# Designing a minibinder against 6-phosphogluconate phosphatase

Our target was 6-phosphogluconate phosphatase: MDLRLPETDLVIFDCDGVLVDSEELSCRCLSEALGRAGIEMSTAQALKLFLGRSTAAVTEHCRAAGQPLPESFLAELALAVRETFRAQLKPIAGVAAVLAELRLPHCVASSSDLERVRFSLELTGLAPYFGERLYTSQMVQHGKPAPDLFLHAAREMAASPPRTLVIEDSVSGVIAAKAAGMKVWGFVGGAHHRGREGDSLLRDAGADRIFAAMTDFWTEG

The starting binder was: LEHPYYLLQNGKLTRDELAEILQYAVVEYFSIVAGEQDEETEEEKKRKKEMIKAMIRMIAKAFQ

Predicted complex (target, then binder):
Amino acid sequence: MDLRLPETDLVIFDCDGVLVDSEELSCRCLSEALGRAGIEMSTAQALKLFLGRSTAAVTEHCRAAGQPLPESFLAELALAVRETFRAQLKPIAGVAAVLAELRLPHCVASSSDLERVRFSLELTGLAPYFGERLYTSQMVQHGKPAPDLFLHAAREMAASPPRTLVIEDSVSGVIAAKAAGMKVWGFVGGAHHRGREGDSLLRDAGADRIFAAMTDFWTEG
Amino acid sequence: LEHPYYLLQNGKLTRDELAEILQYAVVEYFSIVAGEQDEETEEEKKRKKEMIKAMIRMIAKAFQ
Repeated sequence: MDLRLPETDLVIFDCDGVLVDSEELSCRCLSEALGRAGIEMSTAQALKLFLGRSTAAVTEHCRAAGQPLPESFLAELALAVRETFRAQLKPIAGVAAVLAELRLPHCVASSSDLERVRFSLELTGLAPYFGERLYTSQMVQHGKPAPDLFLHAAREMAASPPRTLVIEDSVSGVIAAKAAGMKVWGFVGGAHHRGREGDSLLRDAGADRIFAAMTDFWTEG
Repeated sequence: LEHPYYLLQNGKLTRDELAEILQYAVVEYFSIVAGEQDEETEEEKKRKKEMIKAMIRMIAKAFQ
């Protein structure tokens, strides 16, 4: 293998929007669930507010705004997401080919809970590439944009942060990776990226590279 | 306060507060892109977008 990833010992992949094309689907489910709870928020607004963040961030946002969610909200949302994913979830185009060629240690670091990550990877056929190397915000004290999740993943994988590459699609995820002292590439090829207005935000967050197709993973970089 | 930029400039903000300001900045950016502030000129919109990007850069540095 050519060392097309110089000075890199570990690649950490975000799951949603990087491995699986889930962000628009889950935010649509979220928008509909909020609507049933009496909170108007479009899918586009939900994407802006919560991309790369945990469901705890959703409930905290609504609580802080004086609109606390019903106790059943997260359970109902989880069921709606599972149903929608089973019907519509696809892997990010080209990512399986990247994983098949990747000779470096690699893992998943996600703001979604472990059950959701496992379910998504099984549905899309990507689970064999990762095994048990799945790390989530439940495992750390502070989620993205804090560095805790990525530092946890690197520690579990016995890699130093300066020799770690993160693949992310969100502003909060890019900030978290840079806060961890890692390299980060912003991927903008997921269905939830409408236009390219977000590219400069990922660069301002600290992305070392922006790319829109997994077929470009090994080029320019 | 109404101006998260001034909070960021003046503050010993916690990481949770920085995360909230980041959220505000991203929401405001895409609100401008969608044209939800219809009383502003294109020059005013451009200036606001550049201010928000500067806030994101400052927040990113603060987490490092």

All the structures and binding outcomes here came from computation, and none was measured.

## Charged edges and the Pro145 patch

Round 1 made two changes to the binder, Arg15→Val/Lys49→His. Arg15, on helix 2, had only grazed the target's Pro147, while Lys49, on helix 3, had formed a salt bridge with its Glu197. The pair was predicted to be severely damaging, so the starting design remained the incumbent. No reliable bound structure emerged. Histidine, short and usually neutral, may have failed to keep the bridge, but we could not separate the two changes.

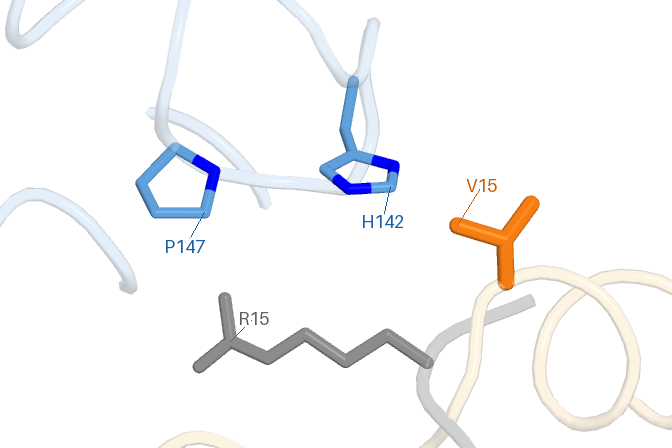
Arg15→Val overlaid on the incumbent's pose, with the old side chain gray, the new one orange, and target His142 and Pro147 blue. Here and below, any dashes link polar atoms that lie close in one sampled model; the description keeps to bonds found in a majority of the models.

Round 2 tried Lys53→His alone. This helix 3 lysine had rested against the target's Asp204 and paired with its charge. The calculation strongly disfavored the change and could not place the binder with confidence. Presumably histidine lacked the reach and charge that suited the aspartate.

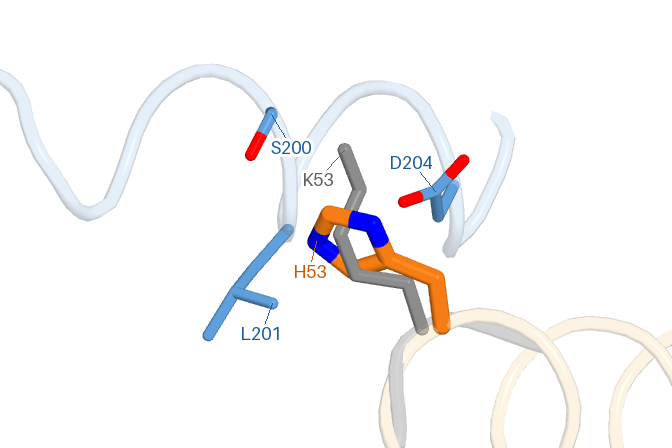
Lys53→His on the incumbent's pose, beside target Ser200, Leu201 and Asp204.

Round 3 brought Val27→Leu/Phe63→Leu. Val27, on helix 2, had touched target Leu49, and Phe63, at the end of helix 3, had covered target Pro145, Ala146 and Ile175. The pair was predicted to be tolerated, without displacing the incumbent. Leu27 reached target Lys48 as well, while Leu63 let go of Ala146. Both sites stayed hydrophobic, which may have been enough.

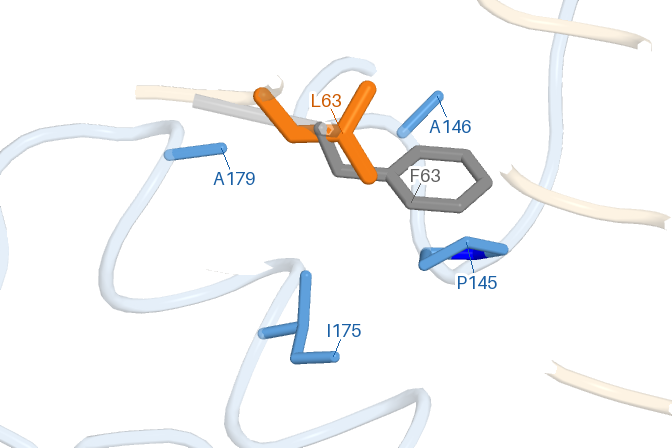
Phe63→Leu among target Pro145, Ala146, Ile175 and Ala179.

In round 4, Arg15→Asn/Glu20→Lys altered two helix 2 residues that had merely brushed the target, at Pro147 and Arg53 respectively. The predicted effect was sharply negative, with no dependable complex to inspect. Such faint contacts explained little, though a lysine near the target's arginine could have introduced repulsion.

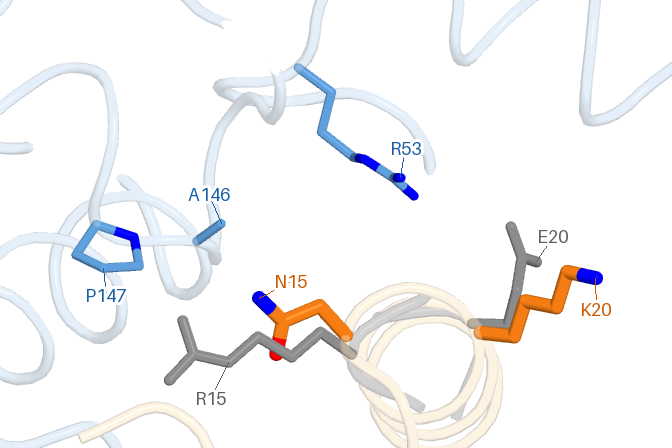
Arg15→Asn/Glu20→Lys superimposed on the incumbent, near target Arg53, Ala146 and Pro147.

## The hydrophobic center and its borders

Round 5 added a single carbon to helix 2 with Val26→Leu, where the valine had sat against target Val171. This was predicted to be highly damaging, and the binder's placement became uncertain. Since both side chains are nonpolar, the likely problem was shape: leucine reaches farther, and there may have been no room.

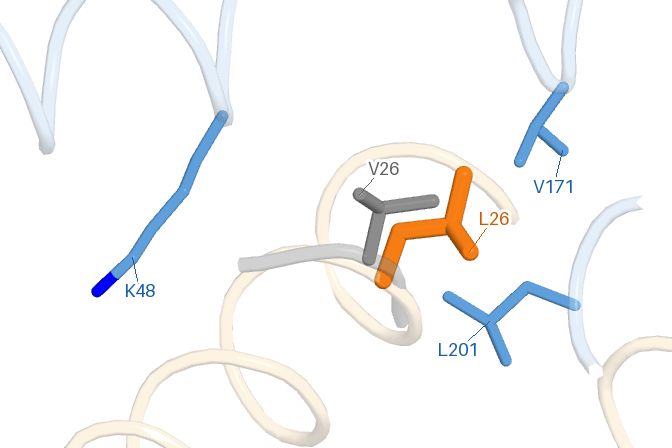
Val26→Leu laid onto the incumbent's pose, with target Lys48, Val171 and Leu201.

For round 6, the changes were Gln23→Leu/Lys49→Ile. The binder's Gln23 had leaned on the target's Leu49, and the binder's Lys49 had supplied the bridge to Glu197. The variant was heavily disfavored by the calculation and yielded no trustworthy complex. Isoleucine cannot form a salt bridge, so charge loss was again a suspect, although again a second change clouded the picture.

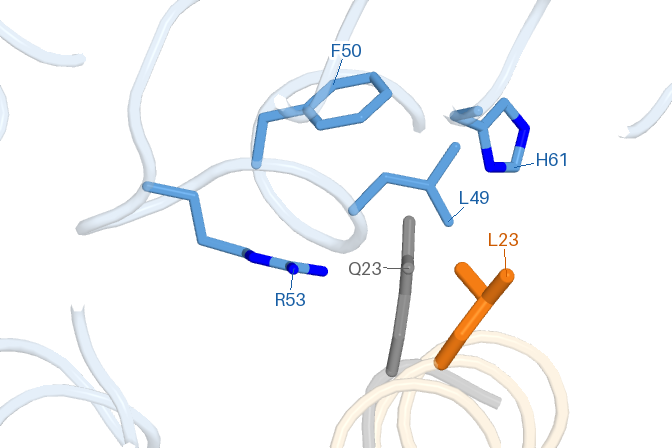
Gln23→Leu overlaid on the incumbent, near target Leu49, Phe50, Arg53 and His61.

Round 7 combined Glu36→Gln/Ile56→Tyr. Glu36, in a binder loop, had scarcely reached target Lys48, whereas Ile56, on helix 3, had nestled among target Leu201, Asp204 and Ala205. A large negative effect was predicted, and no convincing arrangement was found. The tyrosine ring may have crowded the target helix, though losing the glutamate's charge could also have mattered.

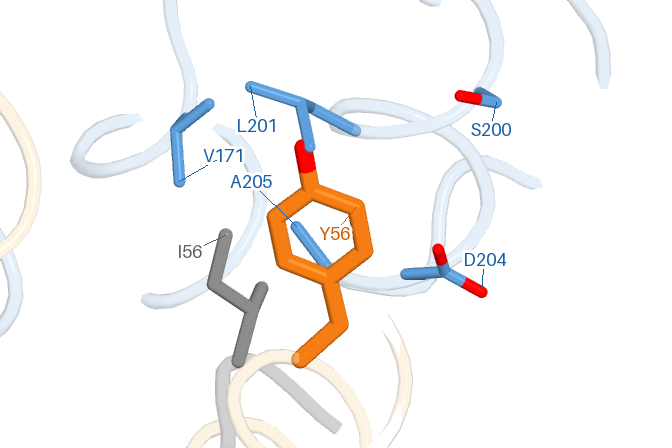
Ile56→Tyr on the incumbent's pose, facing target Val171, Ser200, Leu201, Asp204 and Ala205.

Round 8 tested Leu22→Lys. From helix 2, the leucine had spanned the target's Pro145, Val171, Ser172 and Ile175. The calculation strongly disfavored lysine, leaving the binding mode unresolved. Burying a charge means stripping away its water, and this largely nonpolar patch probably offered nothing in return.

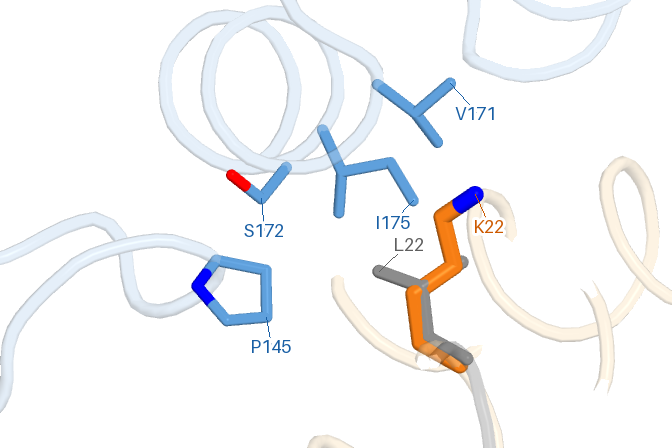
Leu22→Lys superimposed on the incumbent, among target Pro145, Val171, Ser172 and Ile175.

Round 9 returned to the ring lying over target Pro145, Ala146 and Ile175, this time with Phe63→Met alone. It was predicted to be highly advantageous, and this variant became the incumbent. Methionine touched Pro145 and Ile175, just as leucine had in round 3, so the contacts alone did not explain the gain. Perhaps a flexible, unbranched chain settled more comfortably onto that surface.

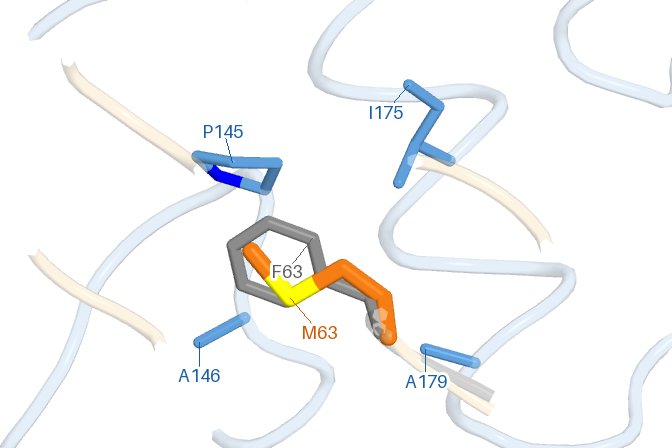
Phe63→Met beside target Pro145, Ala146, Ile175 and Ala179.

## Around the target's Glu197 and Asp204

With Met63 carried forward, round 10 introduced Lys53→Gln. In this incumbent, the lysine had lain against target Asp204 without a salt bridge. The predicted effect was strongly negative. Glutamine kept that contact and hydrogen-bonded to target Ser200 and Asp204, and other contacts appeared, including a bond from binder Tyr29 to Ser200. But the binder's Tyr29 and Lys49 both lost hold of Glu197. The new hydrogen bonds apparently could not make up for that, or for removing a positive charge from an acidic neighborhood.

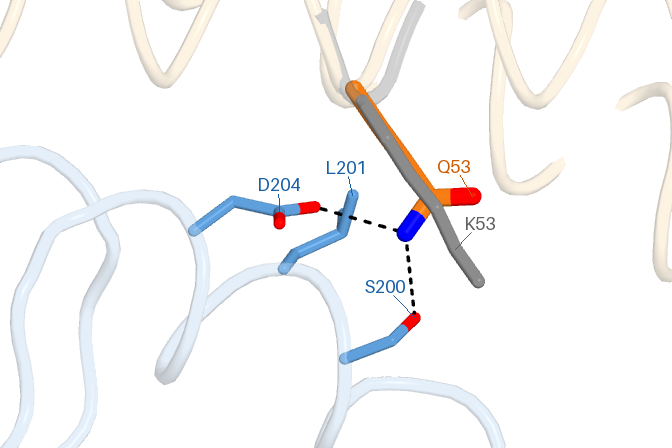
Lys53→Gln with target Ser200, Leu201 and Asp204.

Round 11 paired Gln23→Asn/Lys53→Arg. Gln23 had been hydrogen-bonded to the target's Arg53, while the binder's Lys53 had rested on Asp204. The calculation favored the pair, and both changes joined Met63 in a new incumbent. Asn23 touched the target's arginine without the hydrogen bond. The binder's new Arg53 lay along Ser200 and Asp204, forming a salt bridge with the latter, and its Tyr29 gained a hydrogen bond to Ser200. Arginine's reach and charge offered a plausible reason, but neither change was tested alone.

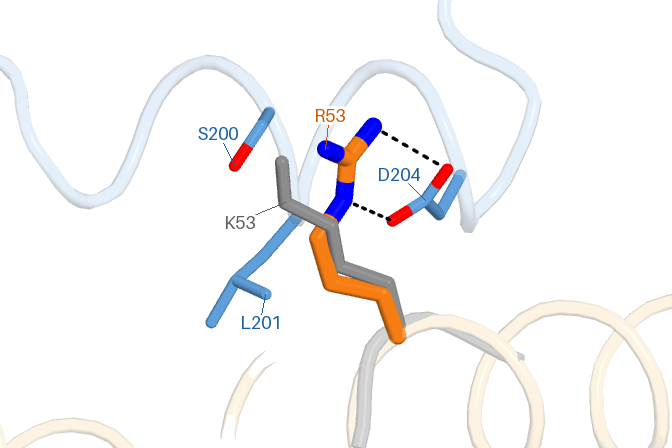
Lys53→Arg facing target Ser200, Leu201 and Asp204.

Round 12 made Glu17→Gln/Phe30→Gln on helix 2. Glu17 had had no consistent partner, while Phe30 had covered target Glu197, Gly198 and Leu201. This combination was predicted to be damaging. Gln17 remained unengaged, and Gln30 shifted to target Arg196, hydrogen-bonding through its own backbone. Next door, binder Tyr29 lost its bonds to Ser200 and the Glu197 backbone. Those losses, along with the missing ring, may have contributed.

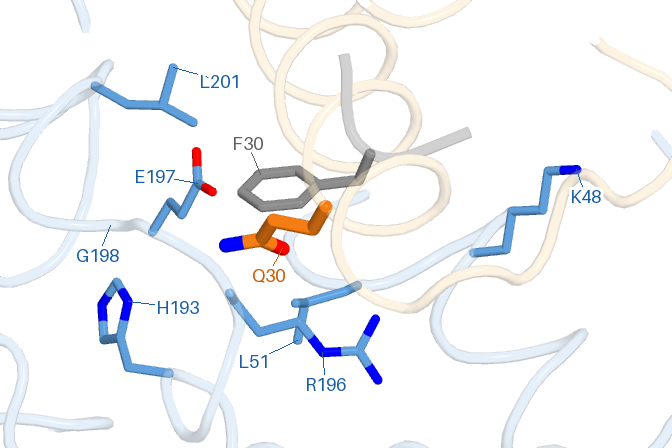
Phe30→Gln near target His193, Arg196, Glu197, Gly198 and Leu201.

Round 13 tried Phe30→Gln/Glu36→Asp, replacing the same ring and shortening a loop residue that by now formed a salt bridge with target Lys48. Here the predicted effect was negative. Asp36 kept the bridge, and Gln30 again met Arg196. Packing shifted elsewhere, with binder Val26 gaining target Leu201 but Ala19 leaving Pro145 and Leu22 leaving Val171. Tyr29 also lost its bond to the Glu197 backbone, so helix 2 may have been seated less well.

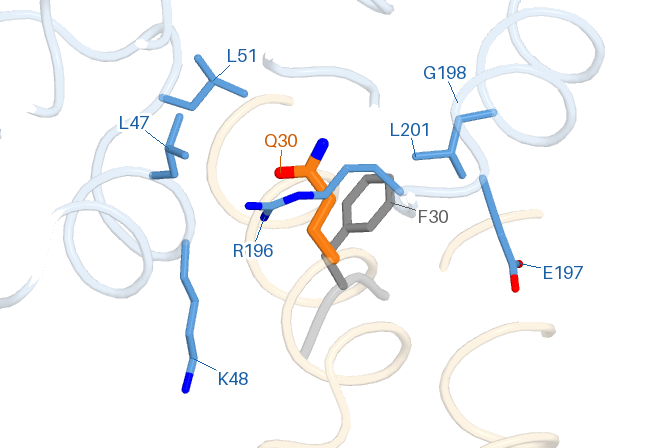
Phe30→Gln with target Lys48, Arg196, Glu197, Gly198 and Leu201.

## Across the face of the binder's helices

Round 14 made one side chain smaller and another larger with Leu22→Val/Ile56→Trp. Leu22 had filled the target patch around Val171 and Ile175, and Ile56 the one around Leu201 and Ala205. The pair was predicted to be very damaging, and no credible docked structure resulted. Valine might have left a gap, tryptophan might have clashed, or both.

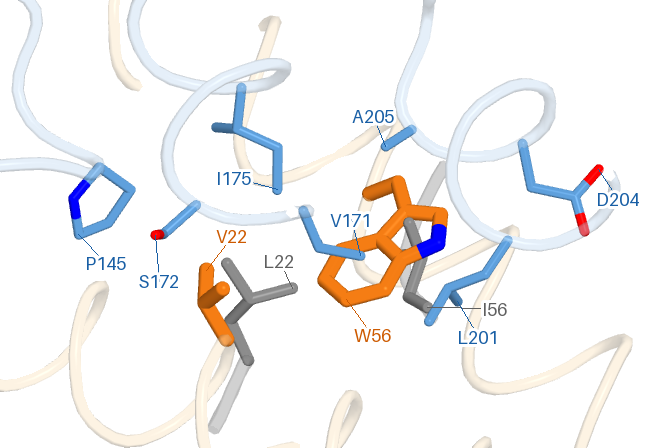
Leu22→Val/Ile56→Trp on the incumbent's pose, with target Pro145, Val171, Ile175, Leu201 and Ala205.

In round 15 came Asp16→Gly/Tyr29→Asn. Asp16 had just skimmed target His142. Tyr29 had lain against target Glu197 and Leu201, hydrogen-bonding to Ser200 and to both the side chain and backbone of Glu197. The calculation disfavored this variant by a wide margin. Gly16 made no lasting contact, Asn29 retained only Leu201, and binder Phe30 traded Glu197 for Arg196. Asparagine was probably too short for the tyrosine's bonds, though glycine could also have loosened helix 2.

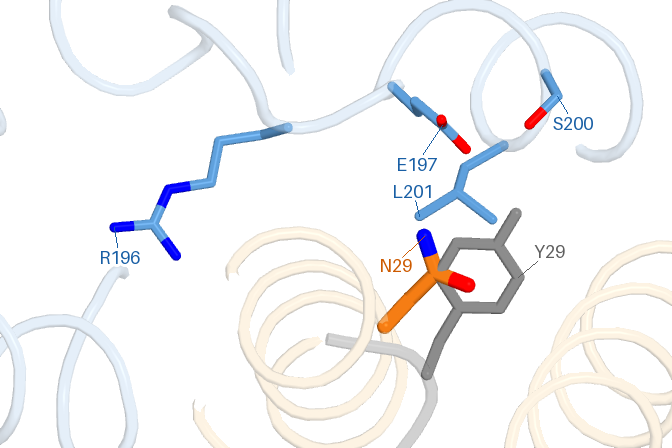
Tyr29→Asn beside target Arg196, Glu197, Ser200 and Leu201.

Round 16 used Asn23→Gln/Phe30→Gln, restoring the original residue opposite target Arg53 while replacing the ring over Glu197, Gly198 and Leu201. The predicted effect was roughly neutral, and the incumbent stayed. Gln23 still touched the arginine, while Gln30 contacted target Arg196 and bonded to its backbone. Notice that Tyr29 lost the same bonds as in round 12. Losing those bonds and the ring was therefore not always costly, and the contacts did not clearly explain the difference.

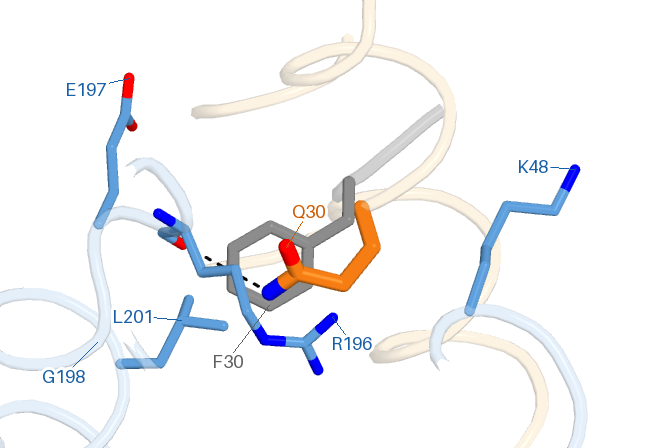
Phe30→Gln among target Lys48, Arg196, Glu197, Gly198 and Leu201.

Round 17 examined Arg15→Leu alone, where the arginine had by then come to rest on target Pro147. Leucine was disfavored by the calculation. It contacted target His142 and Ala146 instead. Binder Leu18 replaced Ala19 on Pro145 and Val26 gained Leu201, but Leu22 lost Val171 and Ser172. A change at the edge seemed to have disturbed the center.

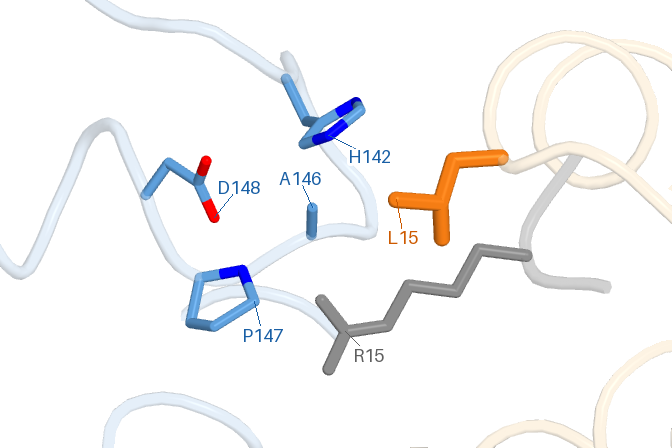
Arg15→Leu near target His142, Ala146, Pro147 and Asp148.

## The whole interface

The best design overall was the incumbent from round 11, carrying Gln23→Asn/Lys53→Arg/Phe63→Met, and the calculation favored it greatly over the start.

Its sequence was: LEHPYYLLQNGKLTRDELAEILNYAVVEYFSIVAGEQDEETEEEKKRKKEMIRAMIRMIAKAMQ

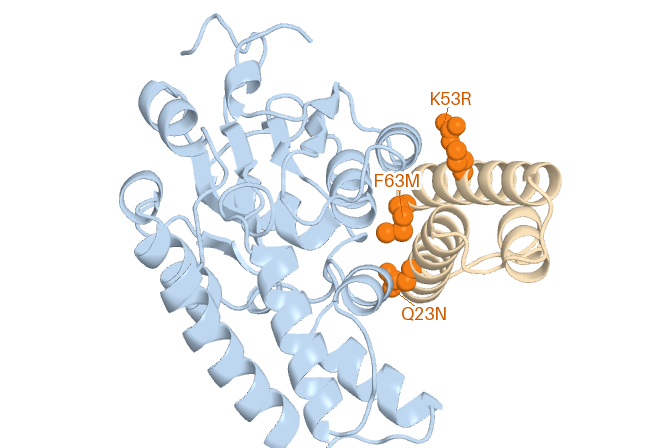
The final complex, with the target pale blue, the binder pale orange, and the side chains from Gln23→Asn/Lys53→Arg/Phe63→Met as orange spheres.

So what did this target want from a binder? The predictions favored a closely fitted hydrophobic center: binder Leu22 and Val26 against the target's Val171 region, and Ile56 against Leu201 and Ala205. At binder position 63, over Pro145 and Ile175, they preferred methionine to phenylalanine, the only gain traced to a single change.

Around that center, they favored complementary charge. The binder's Lys49 faced target Glu197, and its Arg53 and untested Arg57 faced Asp204, while its Glu20 and Glu36 met the target's Arg53 and Lys48. Binder Tyr29 supplied both a ring for packing and hydrogen bonds to Glu197 and Ser200. Phe30 was a reasonable choice beside it, although glutamine was tolerated in one pairing.

Single changes argued against a positive charge at binder position 22, extra bulk at 26, histidine or glutamine at 53, and leucine in place of Arg15. More tentatively, because the changes came in pairs, the predictions also disfavored large aromatics at 56, a reversed charge at 20, and giving up Tyr29 or Lys49.